Recognition of a charged surface on 2-iminobutanoate/2-iminopropanoate deaminase

An exposed, polar site poses a problem of exchange: its groups are already well served by water, and a binder must compensate for each water molecule it displaces. The site considered here, on 2-iminobutanoate/2-iminopropanoate deaminase, spreads glutamates, arginines and a few nonpolar side chains across helices and loops.

The bacterial target has this sequence: MSKECLNPGGAAPALPLSHAVRANGFVFISGQLPVTASGEVPETFEGQLRQVFANLEAALEAAGSSLRKVVKTTVFLKDLNRFAELNEVYGEFFESEPPARSAYEVARLPKDALVEIEAIAVG

The starting design is a 64-residue minibinder: QVEIDEDGRRFTPADRALNKQLWRQIRDLIKEDPAEATQAVTALDKARDGEELREVAALIERLQ

Computed backbone of the complex, before any changes:
């Protein structure tokens, strides 16, 4: 059994985490914040959510997986009143056979983000 | 008719339609090249009116 730590662009983050860990045919994706490579965070909820999906796809790709192979997501929202907005965008990325999901409100996210998503995929 | 949304964006109905179209183009770009798509996400997130939306449309066209 092997454990592979994988990161977009190959570079390990400065924090004690890997963006993706592959083990036993599964890929575990760290919660993705809406932070760009330059350290910016979009201002709007929709912009943040779409950046989270960009970061999820990049992390999955680094591990040889893809959004269509995701079997579980956990969505962390600063404000659960945005649940309908979440579902509209989320459904664009998970159009058919969507993964299992938990979604709930949190007191605070890193970078004061409005949304964060973690995922488990098959590899 | 221009409306100011919750994010301060000044969009006509045509602008709102363009905005939705551009986000769908960005979704497709995310699925193919997420690193490249980030430029478009940032640009569209910052767009405040129809002129800026058309600038984002040009950016996305160059990325495709």
């Amino acid at each position: 059994m092997s454990k592979e730590c994988l990161n977009p662009g190959g570079a390990a983050p400065a924090l004690p985490l890997s963006h993706a860990v592959r083990a036993n045919g599964f890929v575990f994706i760290s919660g993705q914040l809406p932070v760009t490579a330059s350290g910016e965070v979009p201002e709007t909820f929709e912009g943040q959510l779409r950046q989270v999906f960009a970061n999820l796809e990049a992390a999955l790709e680094a591990a040889g997986s893809s959004l269509r192979k995701v079997v579980k997501t956990t969505v962390f929202l600063k404000d659960l009143n945005r649940f309908a907005e979440l579902n509209e965008v989320y459904g664009e990325f998970f159009e058919s056979e969507p993964p299992a999901r938990s979604a709930y409100e949190v007191a605070r996210l890193p970078k004061d983000a409005l949304v964060e998503i973690e995922a488990i995929a098959v590899g | 008719q221009v409306e100011i949304d919750e994010d301060g964006r000044r969009f006509t109905p045509a602008d709102r339609a363009l905005n939705k179209q551009l986000w769908r183009q960005i979704r497709d770009l995310i699925k193919e090249d997420p690193a490249e798509a980030t430029q478009a996400v940032t640009a569209l997130d910052k767009a405040r009116d129809g002129e800026e939306l058309r600038e984002v449309a040009a950016l996305i066209e160059r990325l495709q």

All structures and binding outcomes described here come from computation, not measurement. Each mutant is compared with the template, the best design up to that point. Target residues are labelled as such, and all others belong to the binder.

1. P13K changes a helix 1 residue with no lasting target contact, and T42I a helix 2 residue that grazes target T36 and E40. According to the prediction, the mutant binds better than the starting design and becomes the template. I42 rests against target T36, E40 and P42, while K13 stays unengaged and R48 loses its salt bridge to target E43. Added nonpolar packing probably helps, although P13K may contribute indirectly.

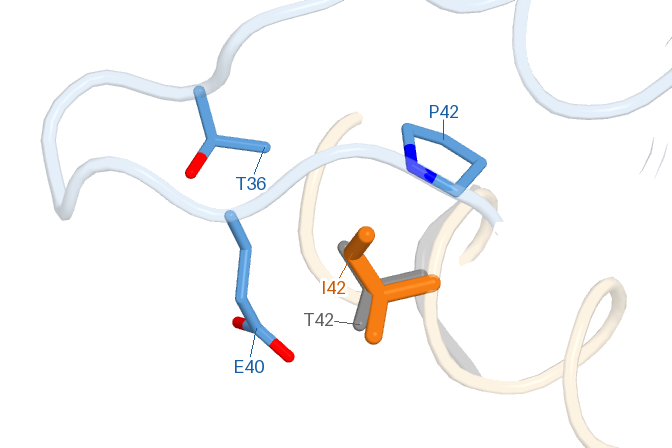
T42I is shown with target T36, E40 and P42, the old side chain in gray, the new in orange and the target residues in blue. In every panel, a dashed line is a polar contact in that particular model; the description keeps to bonds found in a majority of the models.

2. W23N removes a helix 1 indole lying against target E46, G47 and R50. D45N neutralizes a helix 2 carboxylate hydrogen-bonded to target T44 and the backbone of target E43 and T44. Compared with the template, the pair produces far looser predicted binding. No reliable pose emerges, and either loss could be responsible.

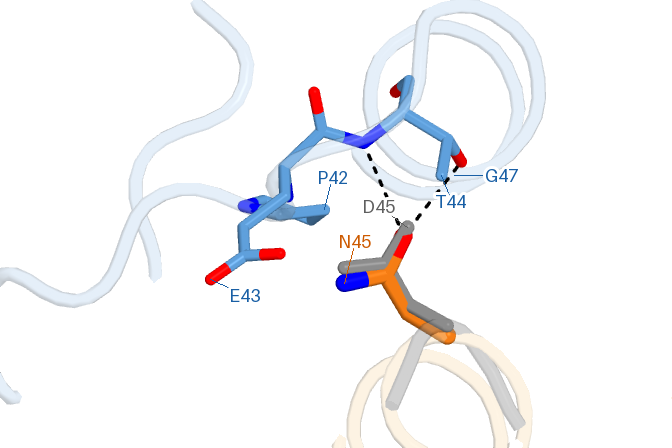
D45N is shown with target P42, E43, T44 and G47.

3. R27K replaces a helix 1 arginine that lies against target E92 and F93 and pairs with target E95, while I42K replaces the isoleucine on target T36, E40 and P42. The computed verdict is essentially unchanged binding, and the template stays. In a shifted pose, K27 pairs with target E57 and still meets target F93, K42 only brushes target E40, and D7 pairs with target R82. New salt bridges may offset lost packing.

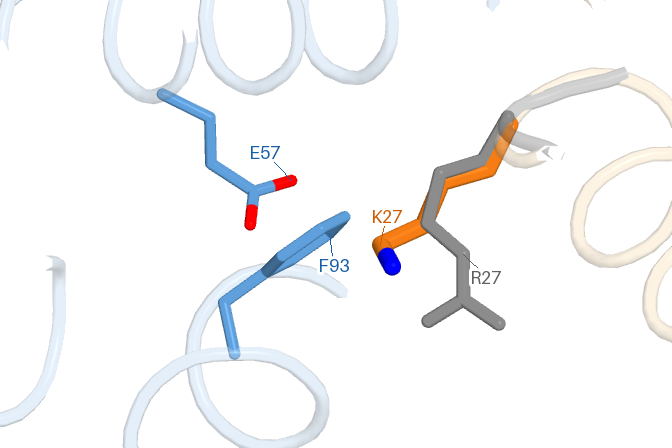
R27K is shown with target E57 and F93, the old binder laid onto the new pose.

4. R27E and K31E reverse two helix 1 charges that both pair with target E95. If they are introduced, binding is expected to weaken greatly. The complex cannot be modelled with confidence, but repulsion is a likely cause, since carboxylates would now face an acidic patch.

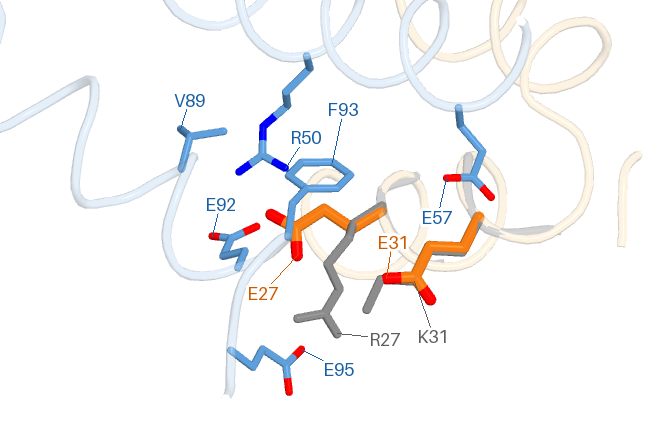
R27E and K31E are laid onto the template's pose beside target R50, E57, V89, E92, F93 and E95.

5. R27T shortens the side chain reaching target E92, F93 and E95, and I42S the one covering target T36, E40 and P42. The predicted effect on binding is negative. T27 merely grazes target F93, as S42 does target E40, and K46 loses its salt bridge to that glutamate. Both small hydroxyl residues seem to lack the necessary reach.

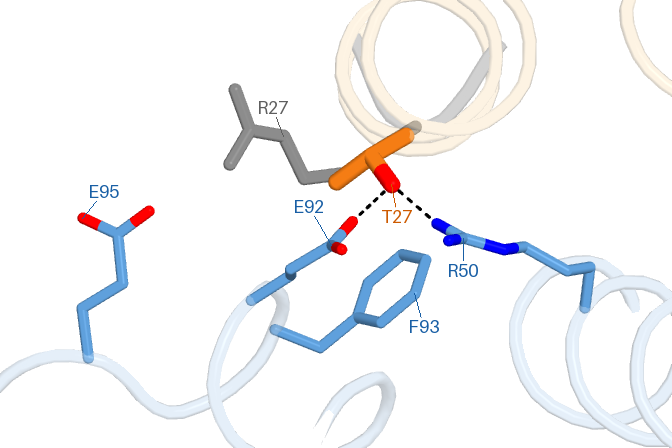
R27T is shown with target R50, E92, F93 and E95.

6. R27Y puts a phenol in place of the arginine on target E92, F93 and E95, and K46R exchanges the helix 2 cation paired with target E40. The mutant is predicted to bind far worse than the template. No dependable pose is found. Because K46R conserves charge, suspicion falls on the tyrosine, though the two effects are not separated.

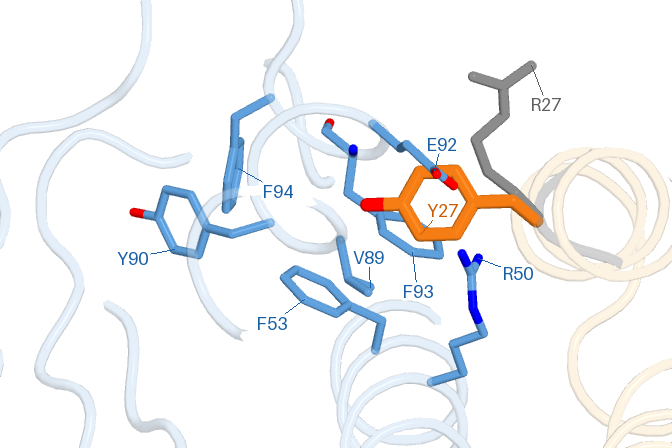
R27Y is laid onto the template's pose beside target R50, F53, V89, Y90, E92, F93 and F94.

7. D7Q alters a loop residue resting on target T44, and D45N the aspartate bonded to target E43 and T44. Relative to the template, they give much looser modelled binding. Both amides still touch target T44, and N45 keeps a hydrogen bond to it, but the bonds to the target backbone disappear. A carboxylate can accept hydrogen bonds on two oxygens and an amide on only one, which may explain the loss.

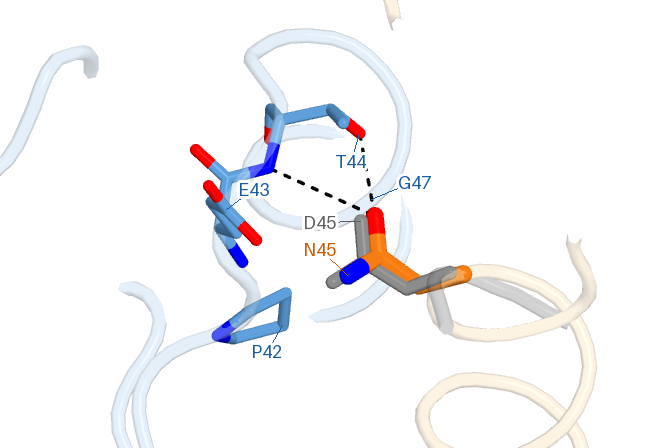
D45N is shown with target P42, E43, T44 and G47.

8. I30V trims a helix 1 residue touching target A54, E57 and F93, and E36L replaces a helix 2 glutamate with no regular partner on the target. The computed verdict is improved binding, and this mutant becomes the template. Neither new residue makes a lasting contact, but the pose shifts. D7 gains a salt bridge to target R82 and a hydrogen bond to the backbone of target F45, while nearing the like-charged target E85, and W23 gives up some contacts. Reseating or reduced negative charge may help, but local contacts do not explain the gain.

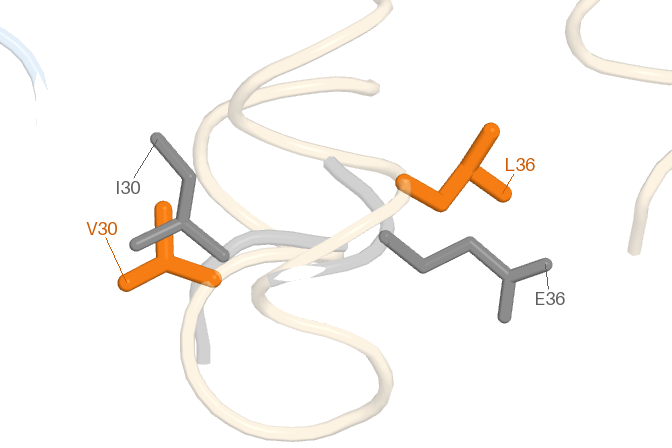
I30V and E36L are shown with the old binder laid onto the new pose and no target residue near enough to draw.

9. N19H changes a helix 1 residue hydrogen-bonded to target E46, and R27H the arginine that now pairs with target E57 and leans on target F93. With these mutations, binding is expected to weaken sharply. H19 scarcely reaches its partner, while H27 touches target A54 and F93 and hydrogen-bonds to target E57. A mostly neutral imidazole is probably a poor substitute in a salt bridge, though either histidine could be costly.

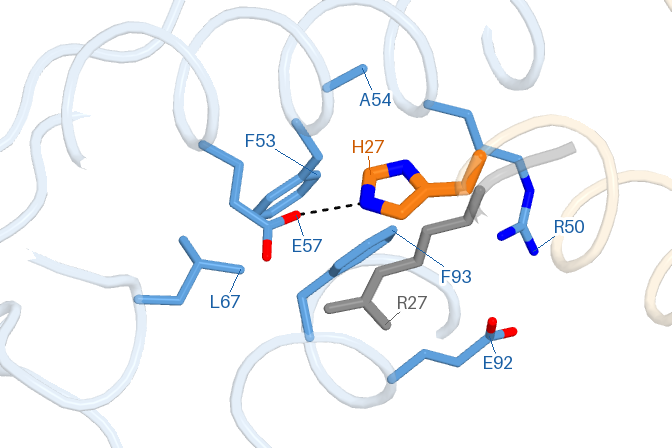
R27H is shown with target R50, F53, A54, E57, L67, E92 and F93.

10. R27F removes the cation paired with target E57, and D45R reverses the charge held against target E43 and T44. The predicted effect is strongly negative. No trustworthy pose results. Phenylalanine cannot form a salt bridge, nor can arginine's side chain accept hydrogen bonds from the backbone, so both attachments probably fail.

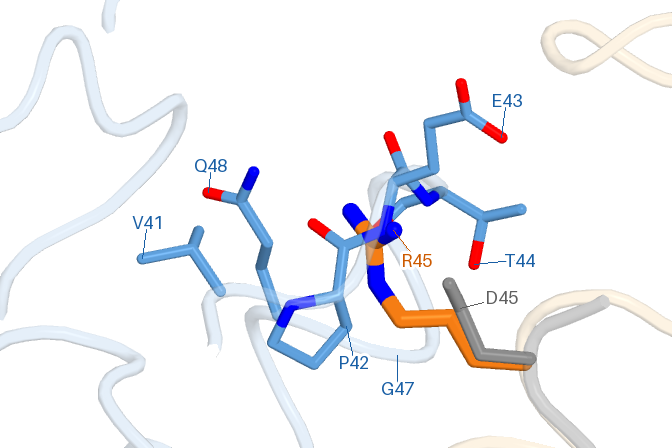
D45R is laid onto the template's pose beside target V41, P42, E43, T44, G47 and Q48.

11. R27V shortens the residue on target E57 and F93, and V41K charges a helix 2 position lightly touching target T36, P42 and Q51. According to the prediction, this mutant binds far worse than the template. V27 loses touch with the target, K41 only skims target Q51, and K31 loses a salt bridge to target E61. Helix 1 appears to lose much of its electrostatic hold.

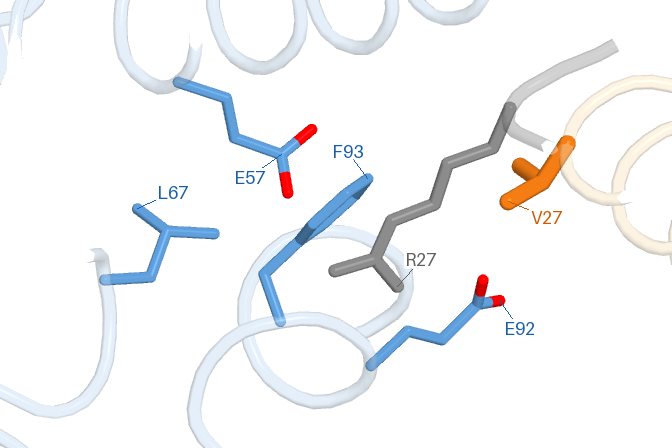
R27V is shown with target E57, L67, E92 and F93.

12. E6W replaces a loop glutamate paired with target R82, and T38F a helix 2 threonine that brushes target T36, A37 and S38. Against the template, they produce far looser predicted binding. The binder's placement becomes uncertain, so crowding by either ring is only a conjecture.

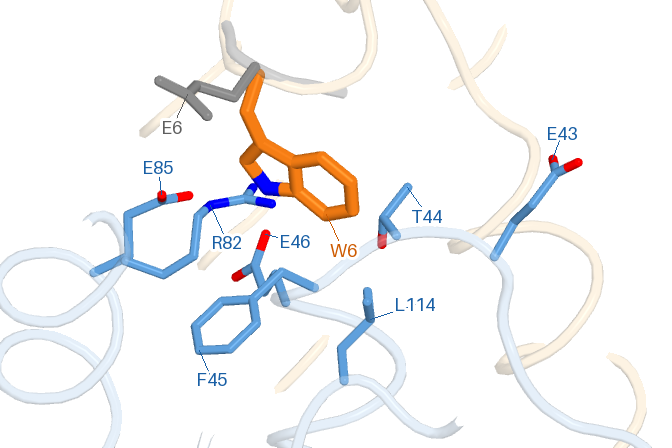
E6W is laid onto the template's pose beside target E43, T44, F45, E46, R82, E85 and L114.

13. D7H changes the aspartate engaging target T44, F45 and R82, and D45S the one engaging target P42, E43 and T44. The computed verdict is greatly weakened binding. There is no reliable pose to inspect, but removing both carboxylates that grip the target backbone plausibly releases this part of the interface.

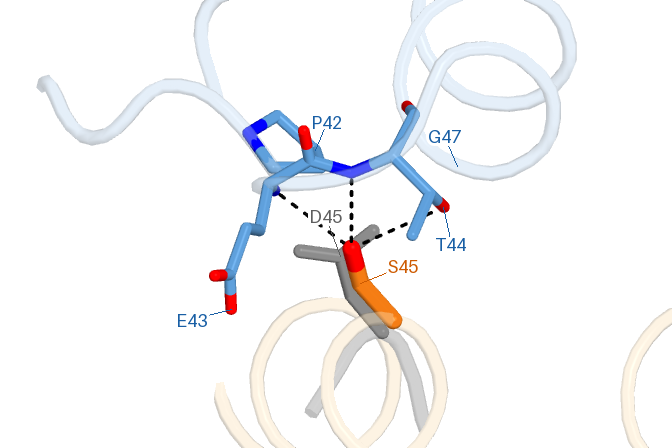
D45S is shown with target P42, E43, T44 and G47.

14. D7E lengthens the aspartate at target T44, F45 and R82, and I42E replaces the isoleucine lying on target E40. If both are introduced, binding is expected to weaken. E7 preserves the aspartate's contacts, whereas E42 only skims target S38 and E40, and K31 parts from target E61. An acid beside target E40 is the likelier liability.

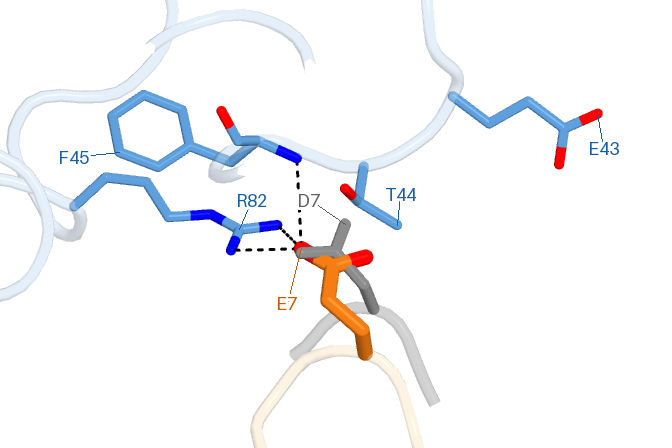
D7E is shown with target E43, T44, F45 and R82.

15. E6K reverses the charge paired with target R82, and R27K exchanges the cation at target E57 and F93. The predicted effect is about neutral, and the template is retained. K27 reproduces the arginine's contacts. K6 lies along target R82, pairs with target E85 and hydrogen-bonds to the backbone of target N81. This mixed patch apparently offers a partner for either charge.

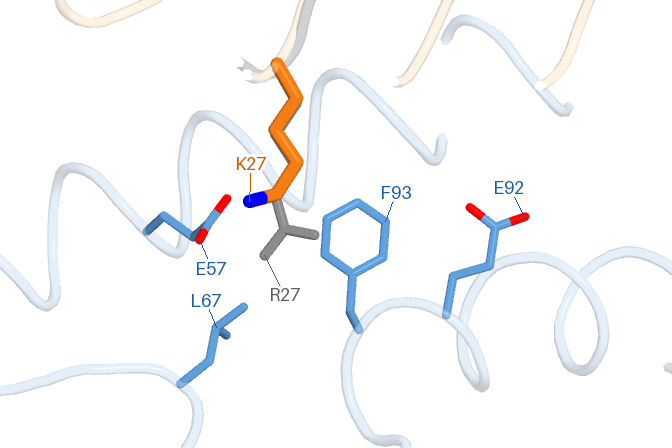
R27K is shown with target E57, L67, E92 and F93.

16. R9L removes a strand arginine paired with target E46, and R48Q a loop arginine that, in this template, again pairs with target E43. The mutant is predicted to bind far worse. Neither replacement holds on to the target, the pose shifts, and D7 leaves target T44, F45 and R82. One or both salt bridges may keep the binder in register.

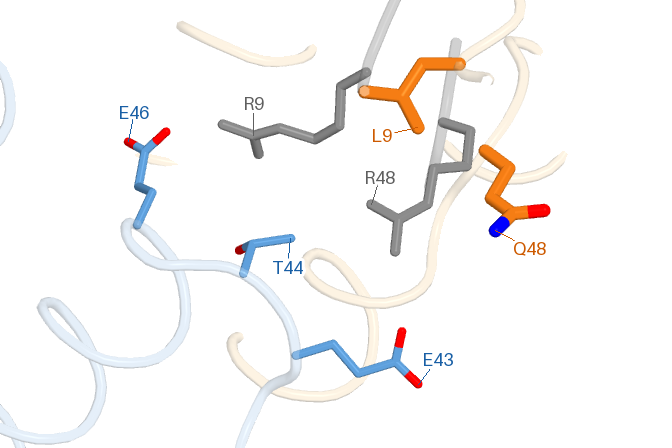
R9L and R48Q are shown with target E43, T44 and E46.

17. R27Y replaces the arginine on target E57 and F93, while T38S trims a residue in slight contact with target T36, A37 and S38. Compared with the template, they give far looser computed binding. No convincing pose is obtained. Tyrosine has now accompanied a large loss alongside two different conservative mutations, suggesting that a ring cannot replace the charge.

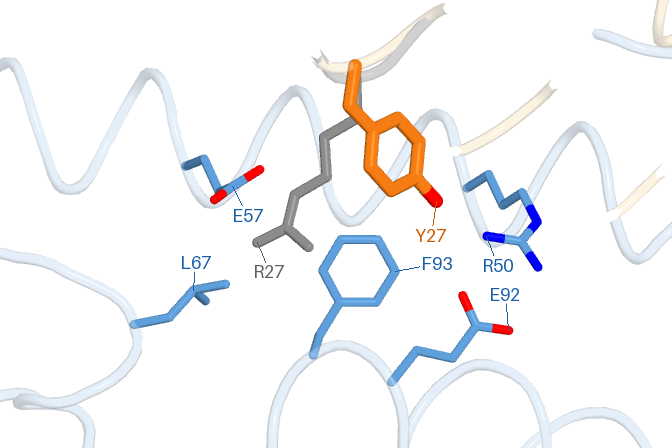
R27Y is laid onto the template's pose beside target R50, E57, L67, E92 and F93.

18. I42T restores threonine where isoleucine rests on target E40, and L63Y changes a helix 3 residue with no persistent target contact. The computed verdict is weakened binding. T42 hydrogen-bonds to target E40, and Y63 remains unengaged. An exposed hydrogen bond, competing with water, may be worth less than nonpolar packing, although an indirect effect of L63Y is possible.

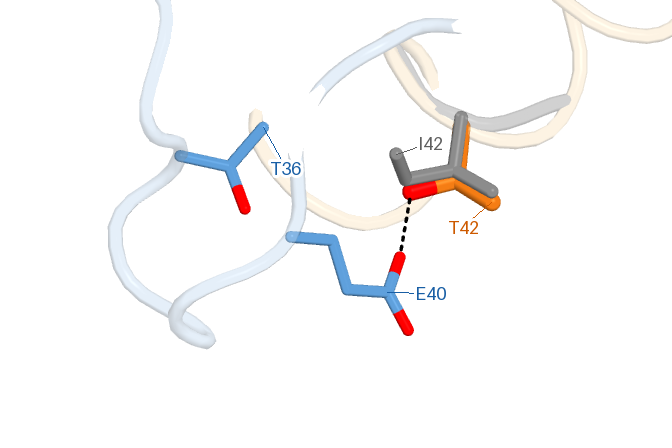
I42T is shown with target T36 and E40.

19. K31E and R48D reverse the charges paired with target E61 and E43, respectively. With these mutations, binding is expected to weaken greatly. The binder cannot be placed reliably, probably because attraction turns to repulsion at two separate parts of the site.

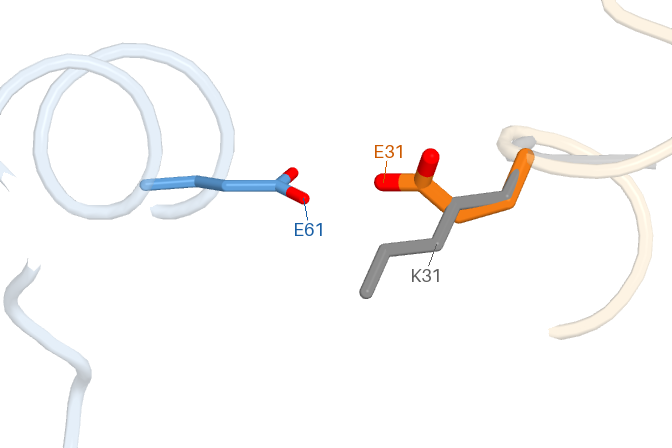
K31E is laid onto the template's pose beside target E61.

The best design is mutant 8, which carries P13K, I30V, E36L and T42I. Its interface is modelled with confidence, and it is predicted to bind far better than the starting design.

Its sequence is: QVEIDEDGRRFTKADRALNKQLWRQIRDLVKEDPALATQAVIALDKARDGEELREVAALIERLQ

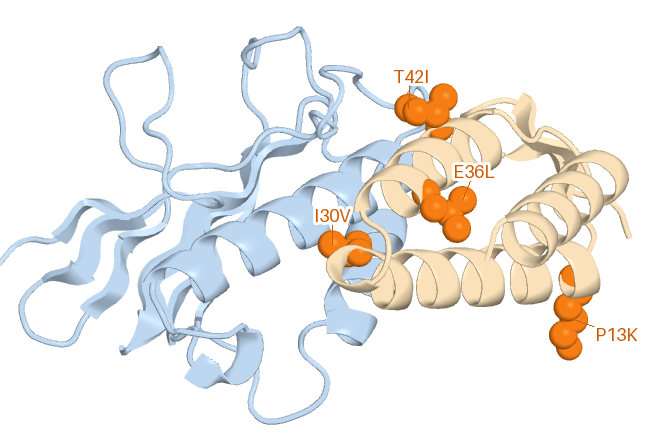
The final complex is shown with the target in pale blue, the binder in pale orange and the side chains that differ from the start as orange spheres.

The predictions favor a binder that meets the target's glutamates with long cations and its exposed backbone with carboxylates. Since the mutations come in pairs, individual roles remain inferences. R9, R27, K31 and R48 pair with target E46, E57, E61 and E43, respectively. At position 27, which also lies on target F93, lysine is the only replacement tried that appears tolerated. Aspartate is favored at position 45, against the backbone of target E43 and T44, and an acid at position 7 links target F45 and R82. Position 6 seems to accept either charge.

Packing comes from W23 on target G47 and R50 and from position 42, where isoleucine is favored over threonine, serine or glutamate, though lysine appears tolerable. N19 bonds to target E46, and the untested K20 pairs with target E92. The predictions argue against acids facing the target's glutamates, uncharged residues at position 27, loss of the carboxylate at 45, and bulky rings placed together at 6 and 38.